# Substitutions in an antibody Fv modelled against a DUF4242 protein

The starting design was an antibody Fv that sat across a strand and a neighbouring acidic loop of its target, a DUF4242 domain-containing protein from Alphaproteobacteria.

Target: MSFRIEYLKETTCEDSVCHALVSHGKTLEAAEEEAFAGADLAKQRGATGFQIRHLNAVDKIVVIADFNVSRSG

Starting design: VH: QVQLVESGGGLVKPGGSLRLSCVSSGFTVSDHSMSWVRQAPGGGLEWVANILPGDDETYYVDSVKGRFTSSRDNTKNSLFLQLNSLRAEDTGIYYCTRRKSKEDNWGQGTLVTVSS VL: DVVLTQSPLSLPVILGQPASISCRSSQSLVANYGNSALNWFQQRPGQSPRRLIYKVSNRASGVPERFSGSGSGTDFTLEISRVEAEDVGIYYCMQTIQRPITFGQGTKVEIK

Predicted starting complex, target first:
């Protein structure tokens, strides 16, 4: 499985991508961890959060998260 | 203030080519995801292409894959759409956009007419 | 592809009265942590489209309070509480959950 992490200036707008990468993780949970780990660098580009797409024929968005989302929730 | 100005549309025969330009001001085009959206005669909107920042990855609707190519020139703060192997169904007004949830930016559009 | 079906396609309205447009999606538009990725656009005659609503119910900048969105999952509604003459135009729903991004067919709003 492959996931694309897209860092967003506004998590309310899917087109606000300021930086993107294909995740090294093979699970959605691993891709989420990678996305949060990249937050400090992404914030330098103005990012406030990210979305994750499942890379398949349809590239469906499966996660939208602010950097300040509760880690326990 | 943000402006987007499209140009390069015109009348072309089926099988022909056009190159559309979108000159941008008020923001740095390389920092943003940019899109092309077209509107057929009589209405109907279709997302055509998207170009992402970073490695400039591009995405297309299936009907234009292999025929259209989106690119950007950061020295001119401009976005381009190369239209090849044009068909009558490609006729429409082509908009470039920078989308934001609270404030969209759209150009005025440029007309592409594909007719024998 | 996600198919968005709008109803009605033509909507004659009376000034000062409410109006409502439906958008039905062939697939769920929900993502984790977020609301549905459903948007509404307005295109006045002779103008480029503009966003009215994002994420189902949030008004874009400069959009009057008479516009509101609601719905979830696959069924969505745009409402105009009191129609004004400037509300004439074509209204589109649009989904962004998966590629390709798709629009509804459009609903033409015109004054009776």

Residues are numbered sequentially along each chain, without an antibody numbering scheme. Light-chain CDR-L1 and CDR-L3 paired backbone to backbone with the target's V58–I64 stretch. Both chains contacted the target's E10–D15 loop, and heavy-chain E57 formed a salt bridge with target R4.

All structures and effects on binding were computed, not measured. Each variant was made from, and compared with, the best design up to that point, called the working design.

## 1. Light-chain Y54→F

Y54→F appeared to have no effect on predicted binding. Either ring at this framework position packed against target T12, suggesting that the hydroxyl contributed little. Tyrosine was retained.

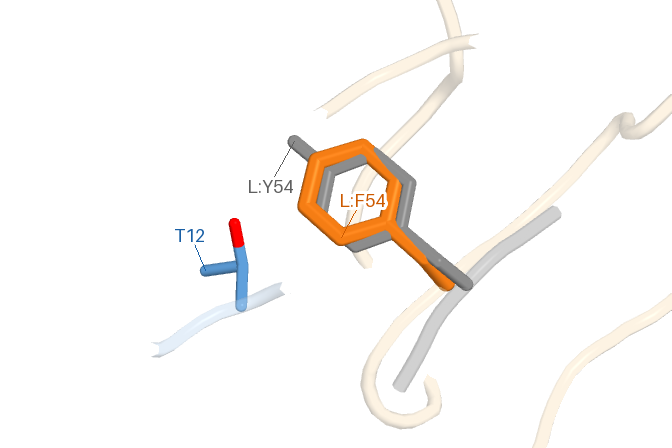
Light-chain Y54→F beside target T12, with the old side chain gray, the new one orange and target residues blue. In every panel, a dashed line is a polar contact in that particular model; some don't hold up in repeat predictions, and the text doesn't count them.

## 2. Heavy-chain Y59→R

Introduced into CDR-H2, Y59→R left the predicted affinity about the same. Tyrosine had made no stable target contact, and arginine placed a positive charge near target R4, apparently at little cost. It was not adopted.

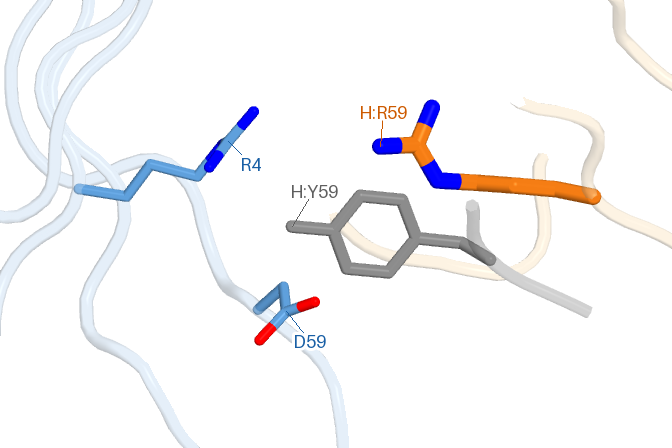
Heavy-chain Y59→R with target R4 and D59.

## 3. Heavy-chain S33→G

With S33→G included, the binder was predicted to outbind the working design. This CDR-H1 serine had packed against target D15, which glycine only grazed. Removing the side chain may have relieved crowding around the aspartate. The substitution was carried forward.

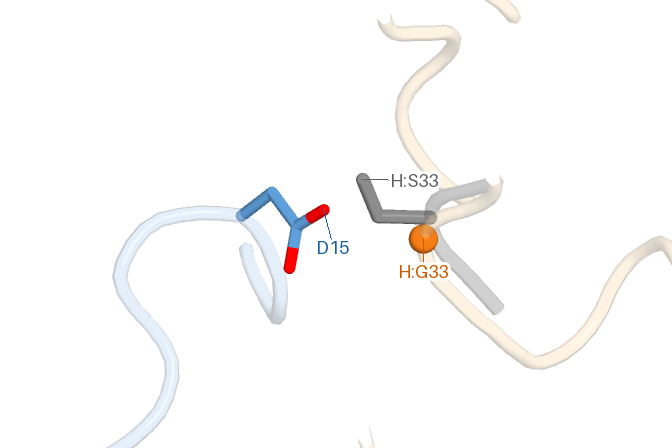
Heavy-chain S33→G near target D15, with the old binder superposed on the new pose.

## 4. Light-chain I97→Q

I97→Q appeared to leave modelled binding unchanged. Glutamine preserved this CDR-L3 position's backbone pairing and packing with target I61 and added a hydrogen bond to its backbone. Light-chain S28 also bonded to target K60, while light-chain A31 lost contact with target I64. Isoleucine was kept.

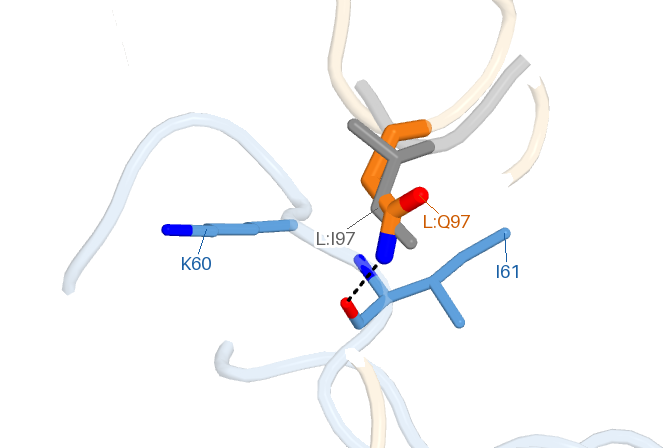
Light-chain I97→Q with target K60 and I61.

## 5. Light-chain A37→L

Introduced into CDR-L1, A37→L greatly improved the predicted affinity. Alanine had made no lasting contact, whereas leucine reached target E14, I61 and I64, probably filling a largely hydrophobic gap between the loop and the strand. Nearby, light-chain A31 shifted from target I64 to I61, and light-chain N32 and Y33 lost contact with target E32 and V69, respectively. Leucine joined the working design.

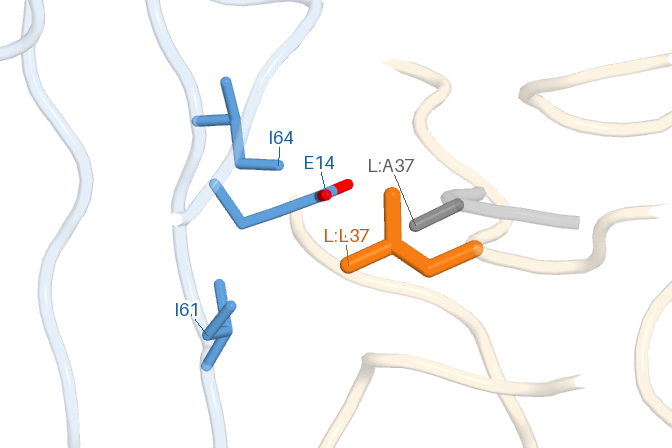
Light-chain A37→L with target E14, I61 and I64.

## 6. Heavy-chain R99→F

With R99→F included, the binder was predicted to underperform the working design. This CDR-H3 arginine had bonded to the target T12 backbone, packed against C13 and formed a salt bridge with E14. Phenylalanine only brushed target C13 and D15, although heavy-chain K100 gained a salt bridge with target E10. A bulky nonpolar ring may be ill suited to this acidic loop. Arginine stayed.

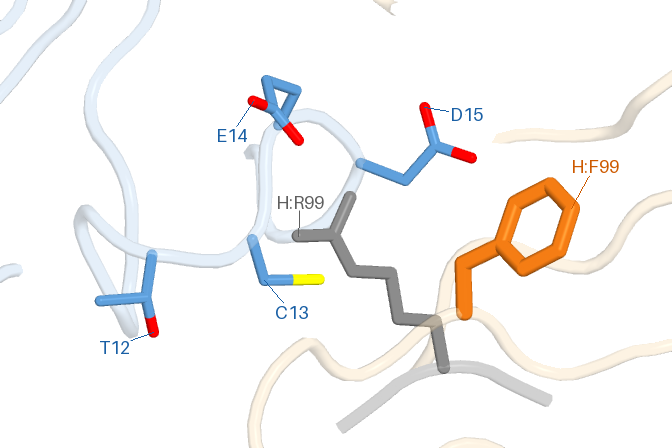
Heavy-chain R99→F with target T12, C13, E14 and D15.

## 7. Light-chain I97→Q

I97→Q, now combined with light-chain L37, appeared to impair predicted binding. Glutamine again hydrogen-bonded to the target I61 backbone, but this time lost the packing against that residue. CDR-L1 contacts with target I61, V63 and I64 also lapsed. Isoleucine, which was retained, may matter more once leucine shares the hydrophobic patch.

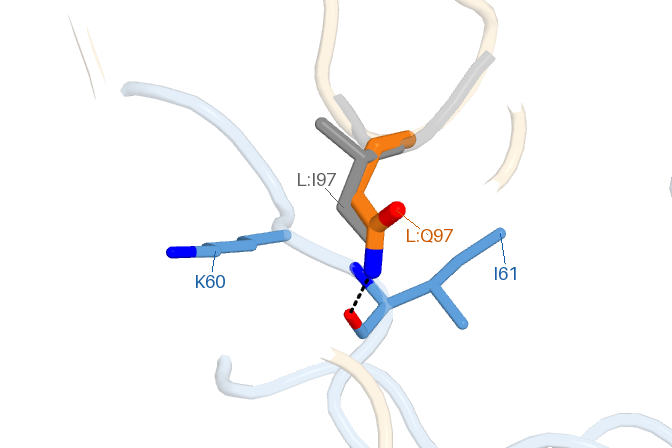
Light-chain I97→Q beside target K60 and I61.

## 8. Heavy-chain L52→I

Introduced into CDR-H2, L52→I conserved the predicted affinity. Both isomers packed against target D15 and V17, so the branch point seemed unimportant. Leucine remained.

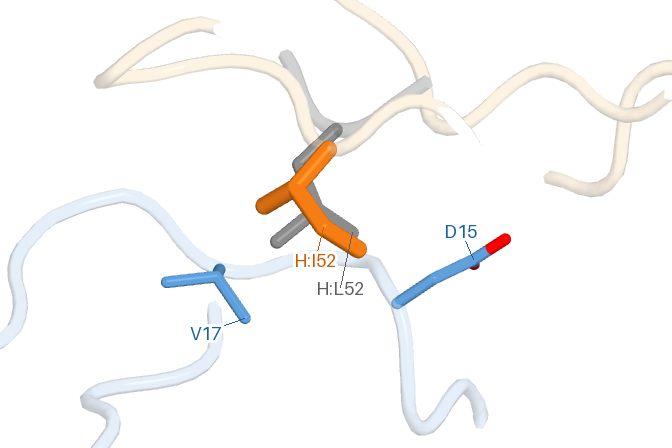
Heavy-chain L52→I with target D15 and V17.

## 9. Light-chain R99→K

With R99→K included, the binder was predicted to fall far behind the working design. Lysine preserved this CDR-L3 position's salt bridge with target D59, but lost the backbone pairing with V58 and lay near R4 instead of R53. Light-chain L37 also lost contact with target E14. Positive charge alone seemed insufficient, perhaps because arginine's longer, planar group helped position the loop. Arginine was kept.

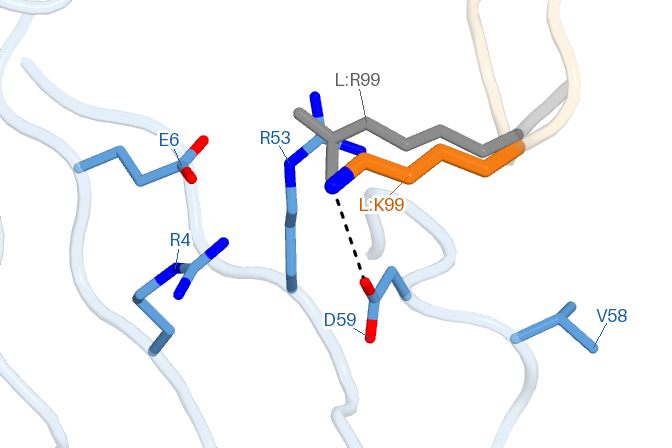
Light-chain R99→K with target R4, E6, R53, V58 and D59.

## 10. Heavy-chain N50→F

N50→F appeared to impair predicted binding severely. In CDR-H2, a hydrogen bond to target D15 gave way to simple packing, and heavy-chain L52 lost contact with the same aspartate. The ring probably crowded the carboxylate while depriving it of a polar partner. The variant was discarded.

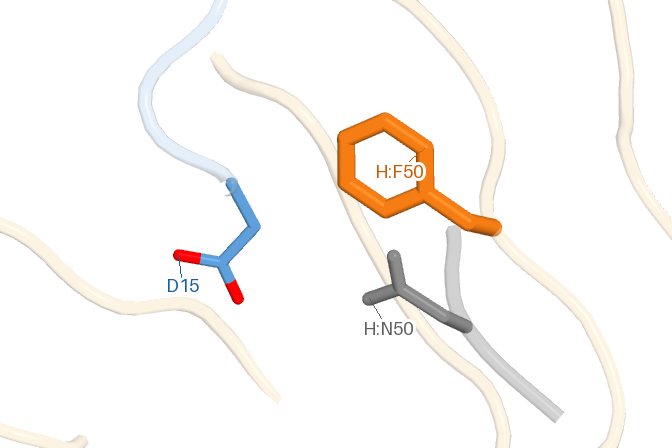
Heavy-chain N50→F with target D15.

## 11. Heavy-chain G33→R

Introduced into CDR-H1, G33→R compromised the predicted affinity. Unlike glycine, arginine formed a salt bridge with target D15, but it also approached the positively charged target R53, and heavy-chain L52 lost its packing against target D15 and V17. Together with the serine result, this suggested that free space mattered more here than charge pairing. Glycine stayed.

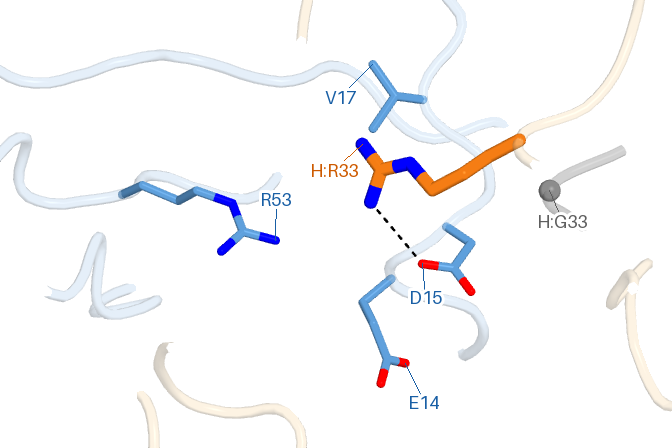
Heavy-chain G33→R with target E14, D15, V17 and R53.

## 12. Heavy-chain G54→I

With G54→I included, the binder was expected to outbind the working design. Neither residue at this CDR-H2 position touched the target consistently, so the contacts did not explain the gain. Isoleucine was carried forward.

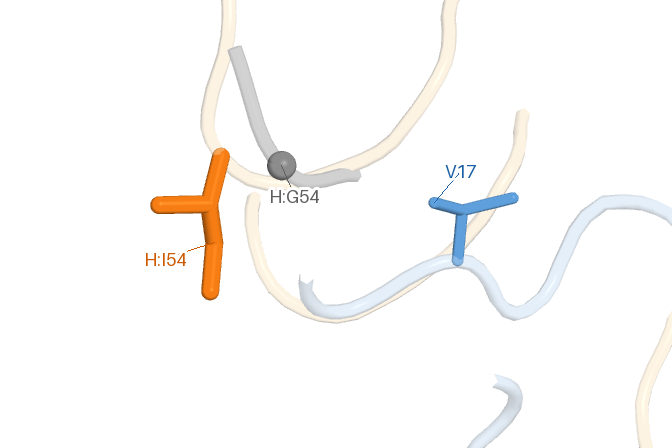
Heavy-chain G54→I with target V17.

## 13. Light-chain Y33→W

Y33→W appeared to have no effect on predicted binding. The CDR-L1 tyrosine had bonded to E32 in a target helix and packed against V63, while tryptophan made no stable contact. Light-chain N32 also lost its backbone pairing with target V62 and I64, though it gained another hydrogen bond to the I64 backbone. The contacts did not explain why these losses were tolerated. Tyrosine was retained.

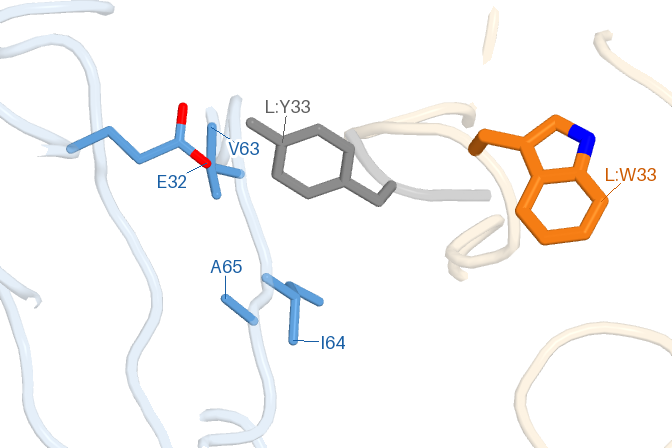
Light-chain Y33→W with target E32, V63, I64 and A65.

## 14. Heavy-chain S101→F

Introduced into CDR-H3, S101→F conserved the modelled affinity. Both residues bonded to target E10 through their own backbone, which probably made the side chain a minor factor. Serine remained.

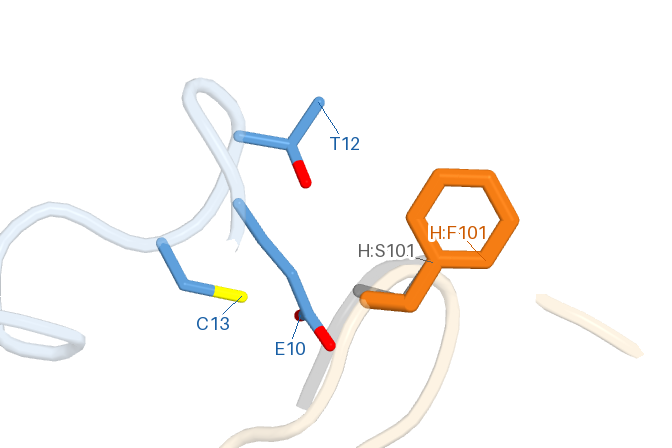
Heavy-chain S101→F with target E10, T12 and C13.

## 15. Heavy-chain S101→T

With S101→T included, the binder was predicted to track the working design closely. In place of serine's backbone bond, threonine hydrogen-bonded to target E10 and T12 and packed against T12. These contacts brought no evident advantage, and threonine was not adopted.

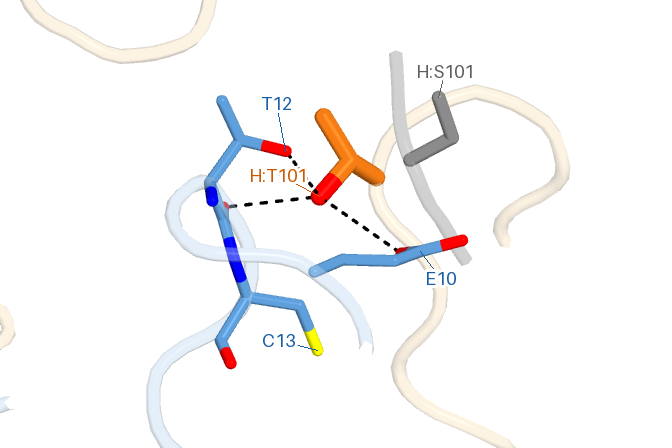
Heavy-chain S101→T with target E10, T12 and C13.

## 16. Heavy-chain R99→S

R99→S appeared to leave predicted binding unchanged. Serine gave up arginine's contacts with target T12 and E14 and only skimmed C13 and D15, while heavy-chain S101 gained a hydrogen bond to target T12. The salt bridge thus seemed dispensable, and phenylalanine's earlier penalty more likely reflected its nonpolar bulk, although the working design had since changed. Arginine was kept.

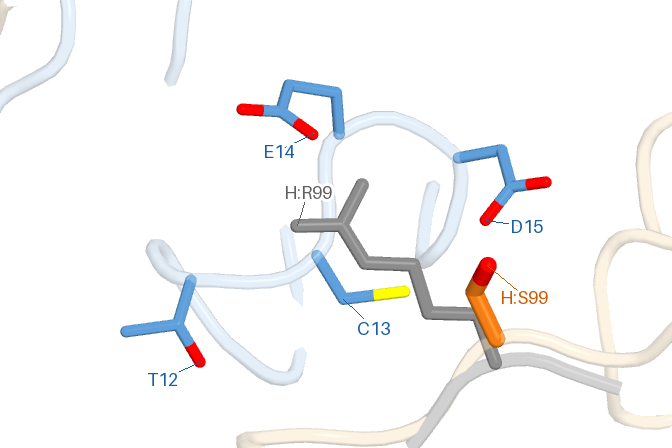
Heavy-chain R99→S with target T12, C13, E14 and D15.

## 17. Light-chain N32→G

Introduced into CDR-L1, N32→G left the predicted affinity about the same. Asparagine had paired with the backbone of target V62 and I64 and packed against V63, whereas glycine made only glancing contact. As with Y33→W, losing this pairing had little apparent cost. Asparagine stayed.

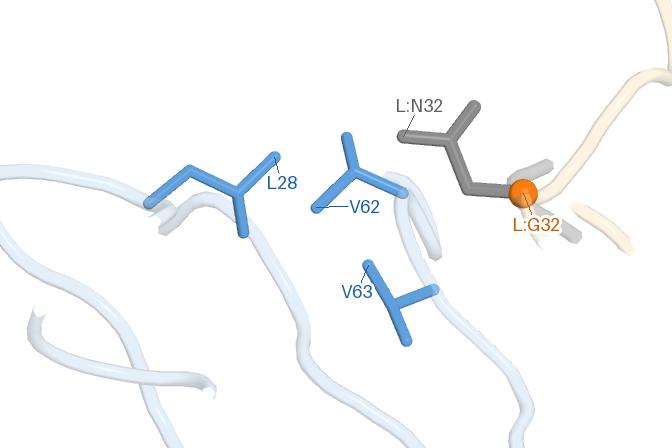
Light-chain N32→G with target L28, V62 and V63.

## 18. Light-chain Y54→H

With Y54→H included, the binder was expected to match the working design. Like tyrosine and phenylalanine, histidine packed against target T12, suggesting that various flat rings could serve. Tyrosine was retained.

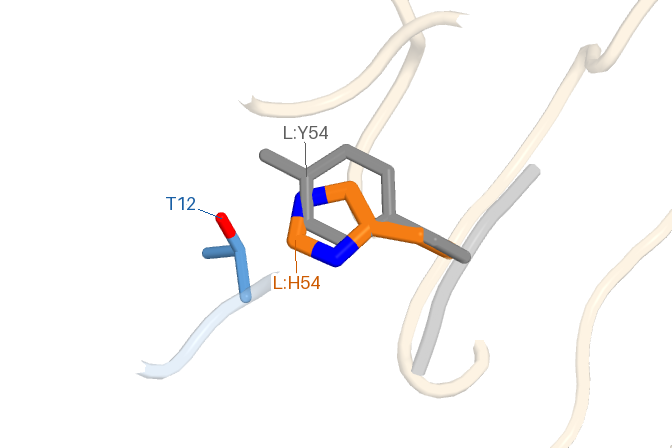
Light-chain Y54→H with target T12.

## Final design

The best design combined heavy-chain S33→G and G54→I with light-chain A37→L. It was predicted to bind far better than the starting design, with a confidently modelled interface.

Final sequence: VH: QVQLVESGGGLVKPGGSLRLSCVSSGFTVSDHGMSWVRQAPGGGLEWVANILPIDDETYYVDSVKGRFTSSRDNTKNSLFLQLNSLRAEDTGIYYCTRRKSKEDNWGQGTLVTVSS VL: DVVLTQSPLSLPVILGQPASISCRSSQSLVANYGNSLLNWFQQRPGQSPRRLIYKVSNRASGVPERFSGSGSGTDFTLEISRVEAEDVGIYYCMQTIQRPITFGQGTKVEIK

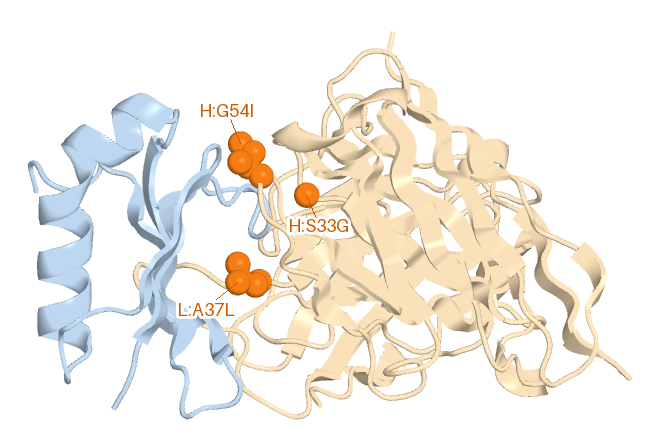
The final complex, with the target pale blue, the binder pale orange and side chains that differ from the start as orange spheres.

## What the target wants from a binder

The predictions favored hydrophobic packing against target I61 and I64, supplied by light-chain L37 and supported by light-chain I97 at I61. Around target D15, they favored glycine at heavy-chain 33, a compact hydrogen-bond donor such as asparagine at heavy-chain 50, and leucine or isoleucine at heavy-chain 52. Arginine was strongly preferred to lysine at light-chain 99, although its contacts with target V58 and D59 did not persist in the final model. Isoleucine was favored over glycine at heavy-chain 54 for reasons that remained unclear.

Light-chain 32, 33 and 54 and heavy-chain 59 and 101 tolerated the substitutions tried. The predictions argued against bulky residues at heavy-chain 33 and 50, phenylalanine at heavy-chain 99, and glutamine at light-chain 97 once L37 was present. An added salt bridge or hydrogen bond was not favored where it came at the expense of existing packing.